The target is the CRISPR-associated endoribonuclease Cas2 from Bacillales: MRRYVIVSYDISDPRRWRKVYKIVRGYGTHIQYSVFLCQLTERDEAELRELLLDVIHHSMDQVIFARLGTVQSKAAERNMTCIGRDFVPMDLKGFVF

The starting antibody Fv, numbered sequentially along each chain, is: VH: QVQLQQSGAEVMKPGASVKISCKGTGYTDTGGFIEWVKQRPGHGLERIGEILSLFGATNYNEKFRGKATFTADKSSKTAYMQLSSLTSEDSAVYYCARESVRNNGMEYWGQGTSVTVSS VL: DVLMTQTPLSLPVSLGDQASISCRSSQSLRDSTGYPTLEWYLQKPGQSPKLLIYKVSNRFSGVPDRFSGSGSGTDFTLKISRVEAEDLGVYYCFQDYVEPSTFGGGTKLEIK

Predicted starting complex, target first:
Amino acid sequence: MRRYVIVSYDISDPRRWRKVYKIVRGYGTHIQYSVFLCQLTERDEAELRELLLDVIHHSMDQVIFARLGTVQSKAAERNMTCIGRDFVPMDLKGFVF
Amino acid sequence: QVQLQQSGAEVMKPGASVKISCKGTGYTDTGGFIEWVKQRPGHGLERIGEILSLFGATNYNEKFRGKATFTADKSSKTAYMQLSSLTSEDSAVYYCARESVRNNGMEYWGQGTSVTVSS
Amino acid sequence: DVLMTQTPLSLPVSLGDQASISCRSSQSLRDSTGYPTLEWYLQKPGQSPKLLIYKVSNRFSGVPDRFSGSGSGTDFTLKISRVEAEDLGVYYCFQDYVEPSTFGGGTKLEIK
Repeated sequence: MRRYVIVSYDISDPRRWRKVYKIVRGYGTHIQYSVFLCQLTERDEAELRELLLDVIHHSMDQVIFARLGTVQSKAAERNMTCIGRDFVPMDLKGFVF
Repeated sequence: QVQLQQSGAEVMKPGASVKISCKGTGYTDTGGFIEWVKQRPGHGLERIGEILSLFGATNYNEKFRGKATFTADKSSKTAYMQLSSLTSEDSAVYYCARESVRNNGMEYWGQGTSVTVSS
Repeated sequence: DVLMTQTPLSLPVSLGDQASISCRSSQSLRDSTGYPTLEWYLQKPGQSPKLLIYKVSNRFSGVPDRFSGSGSGTDFTLKISRVEAEDLGVYYCFQDYVEPSTFGGGTKLEIK
């Protein structure tokens, strides 16, 4: 079962930021500088959490996982709204040219 | 598929600056860094640094800070490296490479740009 | 900086031989859950480098299965089970785990 998950991170060191970025981009599509929309199984999320724990500074860095609902449900669309620059399907297709 | 086309060879005088371009086509992902690599004759490969055009983020090997400057034009999918205050030690072939978000390896390489600094 | 030391510097072989190239880092590239980014590249004469192996042991798409990578910590090895003419050139290891990212000095695989 695959779910939409917002992964947002605040990494204080540029070298650690680079490592976190390279890990998270393997699991989703960027929507903002340090915010990704990911489609994760429970296994994918467990792997991602383990990889990030190995890289982040436990007292200086933060990673937030916000689960939005399954890929097949309409919950993600209902649970996420945007003002300003449009967030919508263009960003979700960013990895496909 | 993905191709990286670099600008042509340059012959330069000491003290000048040169700007090398790296134009990409056929990208299937947008989140990979463009890496810059130096190869002097008779020497191995040396990583200069990288740029992520998506956000304009740059990382430099400290050895090249002040020597190399990275920029990118996202609309034309072109990355640039400027080398300043050229000396004979800057005579080399310079490669751009694009990493894959799937494996983090430098999967795609440009053909190389020869820079010759004549004394 | 992490120094990547390759041995041998030159490896003369006959076609069909097994070849083994060593890459040693000056500090541990820990292969725990941190996924060390240790890669191998081949540069054939007059060509750009090509990716062979990523994350220590994974063959890149299209790389023949006669190539294998292994190792952990500070010691890494690239093996070629039966050398073919297309395998000749200079092999580089590369670490992207500790900034700044660094290449090994290269190993030239050449005919005896």

Every structure and every shift in binding described here comes from computation, not from measurement.

What happens if we make two conservative replacements, VH E99D in CDR-H3 and VL D96N in CDR-L3? The variant is predicted to bind far more weakly than the starting design, which remains the running best. VH Glu99 forms salt bridges with target Lys22 and Arg25, and VL Asp96 with target Arg18 and Lys22. Shortening one acid and neutralizing the other may disrupt this network, but the variant has no reliable pose, and we cannot separate the two effects.

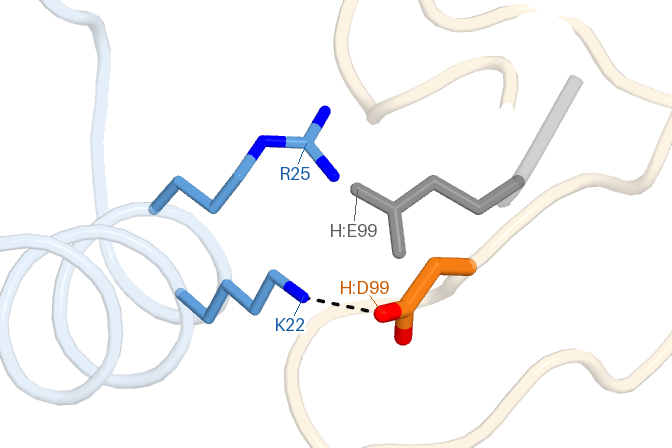
VH E99D is shown with target Lys22 and Arg25, the old side chain in gray, the new one in orange and target residues in blue. In every panel, a dashed line is a polar contact in that particular model; the text counts only contacts that most of the models share.

How about VH F33Q in CDR-H1 with VL Y35W in CDR-L1? This pair is also predicted to bind much more weakly. VH Phe33 rests against target Tyr21 and Lys22, and VL Tyr35 against target Leu51. Glutamine gives up an aromatic face and tryptophan demands more room, so either could spoil the fit, though their new contacts are uncertain.

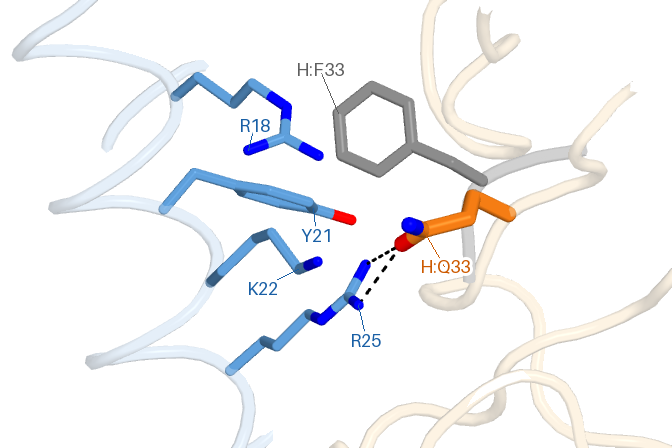
VH F33Q is shown with target Arg18, Tyr21, Lys22 and Arg25.

What do you expect from VH F55P in CDR-H2 with VH E99S? Predicted binding is far weaker, and the variant cannot be placed with confidence. Proline removes the ring that lies against target His30, Gln32 and Tyr33, and it constrains the backbone. Serine has no charge to offer target Lys22 and Arg25. Either loss might be enough.

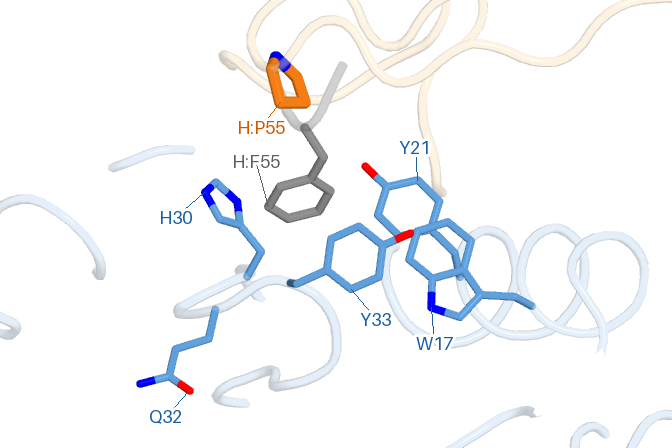
VH F55P, laid onto the earlier pose, appears with target Trp17, Tyr21, His30, Gln32 and Tyr33.

And if we change only VL, with G34D in CDR-L1 and Y97F in CDR-L3? The design is predicted to bind far more weakly. VL Gly34 has no lasting target contact, and VL Tyr97 hydrogen-bonds to target Lys19 through its backbone, which phenylalanine could also do. These contacts do not explain the result, and no dependable new pose emerges. Perhaps the glycine or the hydroxyl supports a loop's shape.

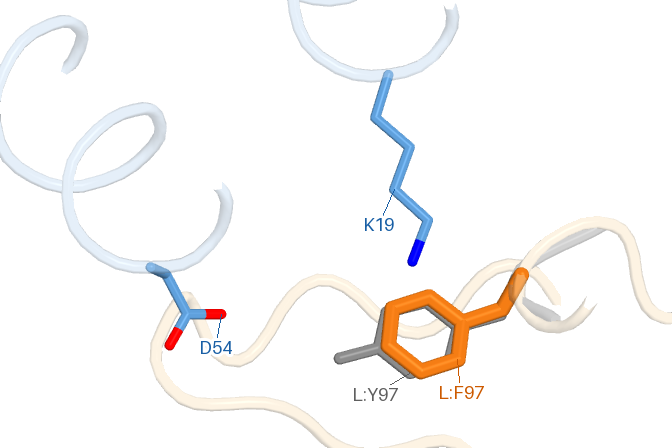
VL Y97F, laid onto the earlier pose, appears with target Lys19 and Asp54.

How do three modest replacements fare together, VH F33Y, VH E99D and, in CDR-L3, VL E99D? They give a variant predicted to bind much more weakly. The ring beside target Tyr21 and Lys22 gains a hydroxyl, and two acids shorten, including VL Glu99, which lies along target Arg15 and pairs with Arg18. Crowding or lost reach is plausible, but there is no trustworthy pose to decide between them.

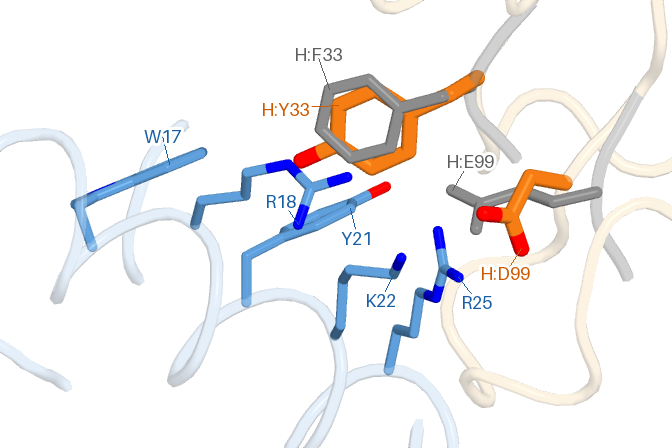
VH F33Y and E99D, laid onto the earlier pose, appear with target Trp17, Arg18, Tyr21, Lys22 and Arg25.

What if VH E99D comes with VH F55Y? This design is predicted to bind more tightly and becomes the running best, carrying both replacements forward. VH Tyr55 keeps a ring against target His30 and Tyr33, reaches Trp17, and adds hydrogen bonds to His30 and the backbone of Gln32 and Tyr33. VH Asp99 retains both salt bridges, so the shorter acid is workable here. The tyrosine's new bonds are a plausible source of the gain, but CDR-H3 contacts also rearrange, and neither replacement is tested alone.

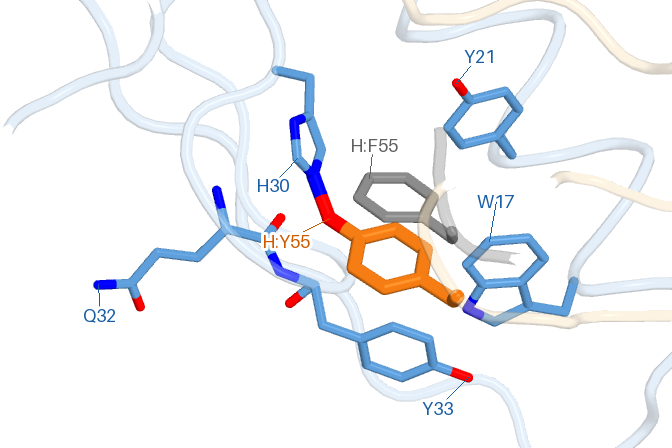
VH F55Y is shown with target Trp17, Tyr21, His30, Gln32 and Tyr33.

Where do VH D99G and V101I, both in CDR-H3, take us? The variant is predicted to bind far more weakly than the running best. Glycine loses the salt bridges to target Lys22 and Arg25, and where valine lay against Arg25, isoleucine meets target Asp91. VH Glu35 and Glu50 pick up Lys22, which suggests that leaving Arg25 without its acid is the greater cost.

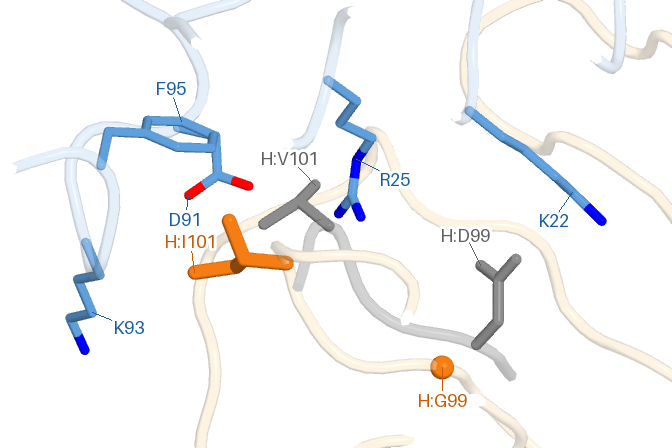
VH V101I and D99G are shown with target Lys22, Arg25, Asp91, Lys93 and Phe95.

What about VH G31N in CDR-H1 and VL D31F in CDR-L1? Predicted binding tightens, and both join the running best. VH Asn31 makes the same backbone hydrogen bonds to target Tyr21 and Arg25 as glycine, and VL position 31 has no steady target contact before or after, so direct contacts offer no explanation. The effect may be indirect: VH Glu35 and Glu50 gain salt bridges to target Lys22, although Glu35 gives up Arg18.

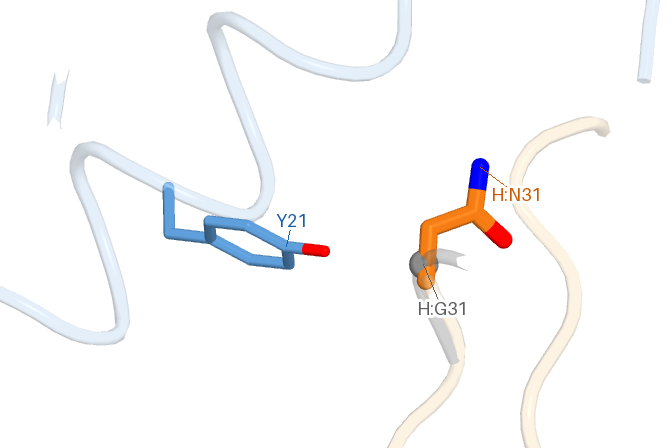
VH G31N is shown with target Tyr21.

How does CDR-H2 respond to VH L54V and N59Y? The variant is predicted to bind about as tightly, so the running best stands. The smaller valine loses leucine's contact with target His30. Tyrosine keeps asparagine's contact with target Arg18, reaches Pro14 and hydrogen-bonds to that proline's backbone. A gain and a loss may cancel, or neither may matter much.

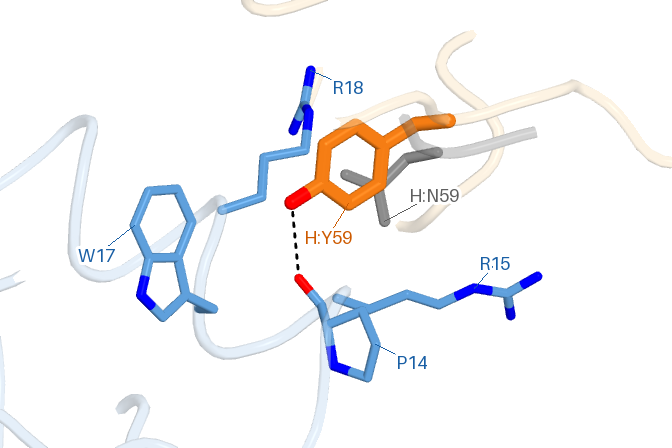
VH N59Y is shown with target Pro14, Arg15, Trp17 and Arg18.

What follows when VH N59Y is combined with VH N31W and, in CDR-L1, VL T33K? Predicted binding is essentially unchanged, and none is kept. VH Trp31 preserves the backbone bonds and adds contact with target Thr29 and His30, while VH Tyr59 again reaches target Pro14. VL Lys33, like the threonine, only grazes the target. A salt bridge and a hydrogen bond disappear elsewhere, perhaps offsetting the extra packing.

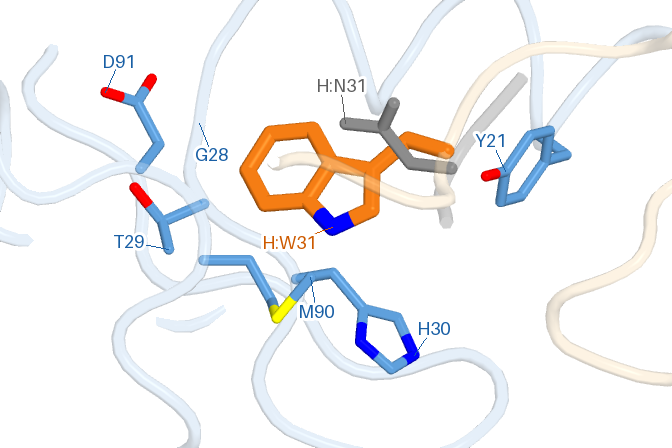
VH N31W is shown with target Tyr21, Gly28, Thr29, His30, Met90 and Asp91.

What is your guess for VH Y55H with VL D96Y and E99L? This variant is predicted to bind far more weakly, with no well-defined pose. Both VL acids pair with target Arg18, and VL Asp96 also with target Lys22, salt bridges that neither tyrosine nor leucine can make. Histidine, meanwhile, lacks the reach of the VH Tyr55 hydroxyl. The lost charge is a likely contributor, though this trial does not isolate it.

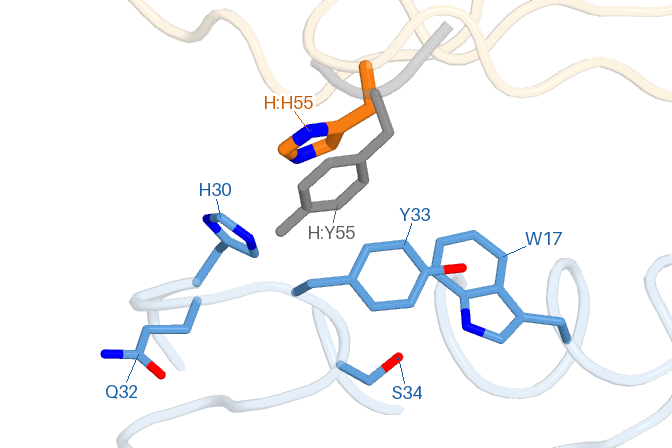
VH Y55H, laid onto the earlier pose, appears with target Trp17, His30, Gln32, Tyr33 and Ser34.

What comes of exchanging two arginines, through VH R102S in CDR-H3 and VL R30L in CDR-L1? Much weaker binding is predicted. VL Arg30 forms a salt bridge with target Asp54, whereas VH Arg102 merely brushes target Val96. It is tempting to blame the salt bridge, but the variant's placement is uncertain, and a residue with little target contact can still shape its loop.

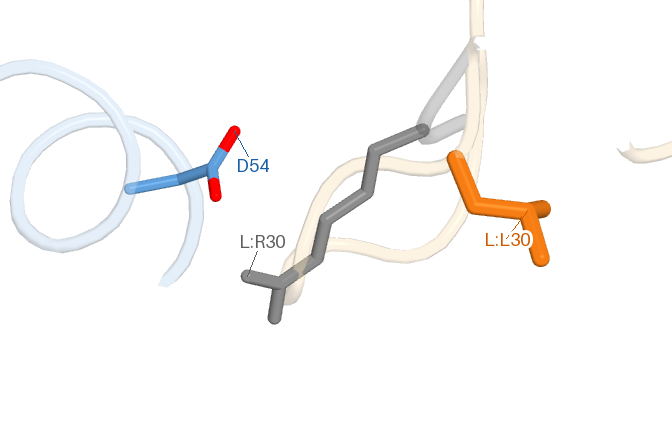
VL R30L, laid onto the earlier pose, appears with target Asp54.

What if we add one acid and remove another, with VH S100D in CDR-H3 and VL D96S? The design is predicted to bind far more weakly and finds no convincing pose. VH Ser100 only skims target Arg25, while VL Asp96 engages both target Arg18 and Lys22. Asparagine, tyrosine and serine at VL position 96 have each accompanied a large loss, suggesting that the charge matters at that particular spot, though other replacements always came along.

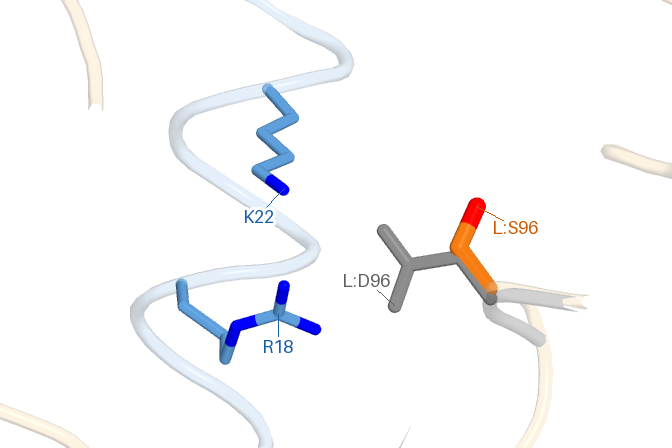
VL D96S, laid onto the earlier pose, appears with target Arg18 and Lys22.

How do VH N59Q, VL R30L and VL E99Q work out together? The variant is predicted to bind more tightly, and all three enter the running best. VH Gln59 touches target Arg18 more lightly than asparagine did, VL Leu30 gives up the salt bridge to target Asp54, and VL Gln99 lies along target Arg15 and Arg18 without glutamate's charge. Those contacts hardly explain a gain. VH Glu35 switches from target Lys22 back to Arg18, so removing a neighbouring acid may ease repulsion. Since VL R30L is tolerated here, VH R102S becomes the likelier cause of the loss when both arginines were replaced.

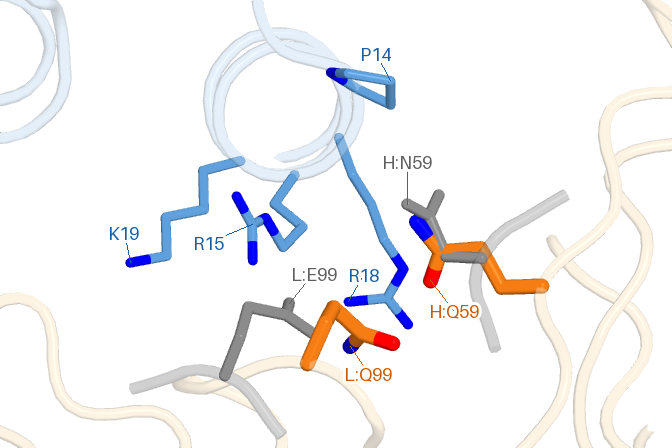
VL E99Q and VH N59Q are shown with target Pro14, Arg15, Arg18 and Lys19.

What do VH G32D and F33W in CDR-H1 do alongside VL T33I? The result is predicted to bind much more weakly. VH Asp32 turns a glancing contact with target Arg25 into a salt bridge, but VH Trp33 loses phenylalanine's contact with target Tyr21, and VL Ile33 loses threonine's hydrogen bond to target Asp54. VH Asn104 also gives up contacts with target Lys22 and Arg25. One new charge pair apparently cannot repay the disturbed fit.

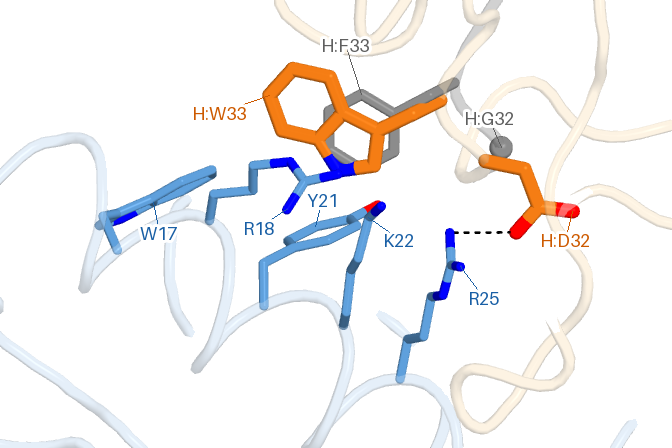
VH F33W and G32D are shown with target Trp17, Arg18, Tyr21, Lys22 and Arg25.

And VH E50L in CDR-H2 with VL Y97F? Predicted binding is far weaker, and the pose is unresolved. Leucine cannot reproduce the salt bridge from VH Glu50 to target Arg18, and phenylalanine strips the hydroxyl from a residue lying against target Lys19. Both trials containing VL Y97F fare poorly, so the lost acid may not be solely responsible.

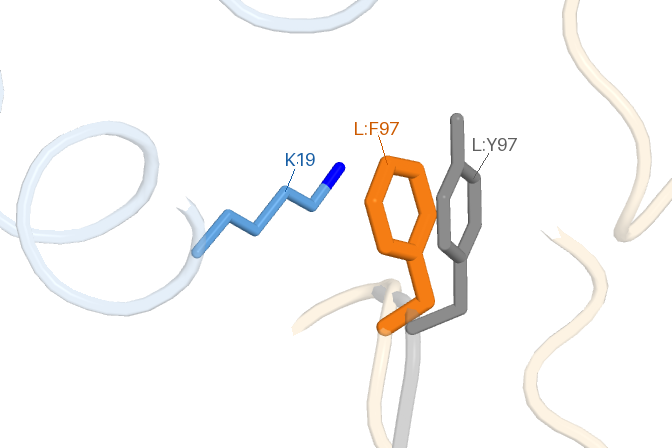
VL Y97F, laid onto the earlier pose, appears with target Lys19.

The overall best design carries VH G31N, F55Y, N59Q and E99D with VL R30L, D31F and E99Q, and is predicted to bind far more tightly than the start: VH: QVQLQQSGAEVMKPGASVKISCKGTGYTDTNGFIEWVKQRPGHGLERIGEILSLYGATQYNEKFRGKATFTADKSSKTAYMQLSSLTSEDSAVYYCARDSVRNNGMEYWGQGTSVTVSS VL: DVLMTQTPLSLPVSLGDQASISCRSSQSLLFSTGYPTLEWYLQKPGQSPKLLIYKVSNRFSGVPDRFSGSGSGTDFTLKISRVEAEDLGVYYCFQDYVQPSTFGGGTKLEIK

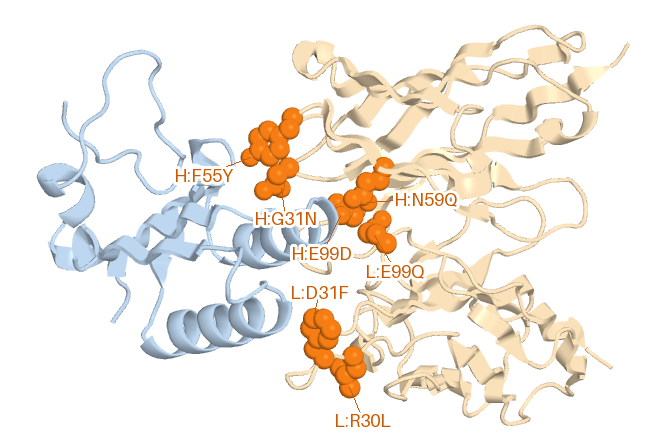
The final complex shows the target in pale blue and the binder in pale orange, with side chains that differ from the start as orange spheres.

So what does Cas2 want from a binder? The predictions favor well-placed acids facing its helical Arg18, Lys22 and Arg25: VH Glu35, VH Glu50, VL Asp96, and aspartate or glutamate at VH position 99. More negative charge is not automatically better, since neutral glutamine serves at VL position 99.

Around these charges, they favor phenylalanine at VH position 33 against target Tyr21, and tyrosine at VH position 55, packing among target Trp17, His30 and Tyr33 while offering a hydrogen bond. VL Thr33, Tyr35 and Tyr97 extend the interface to target Asp54, Leu51 and Lys19, respectively. VH positions 31 and 59 accept larger side chains, though aromatic ones bring no evident gain.

Because replacements always came in groups, the warnings are inferences: the predictions disfavor neutralizing the central acids, resizing the ring at VH position 33, putting proline or histidine at VH position 55, and assuming that the VL Tyr97 hydroxyl or the lightly touching VH Arg102 is dispensable.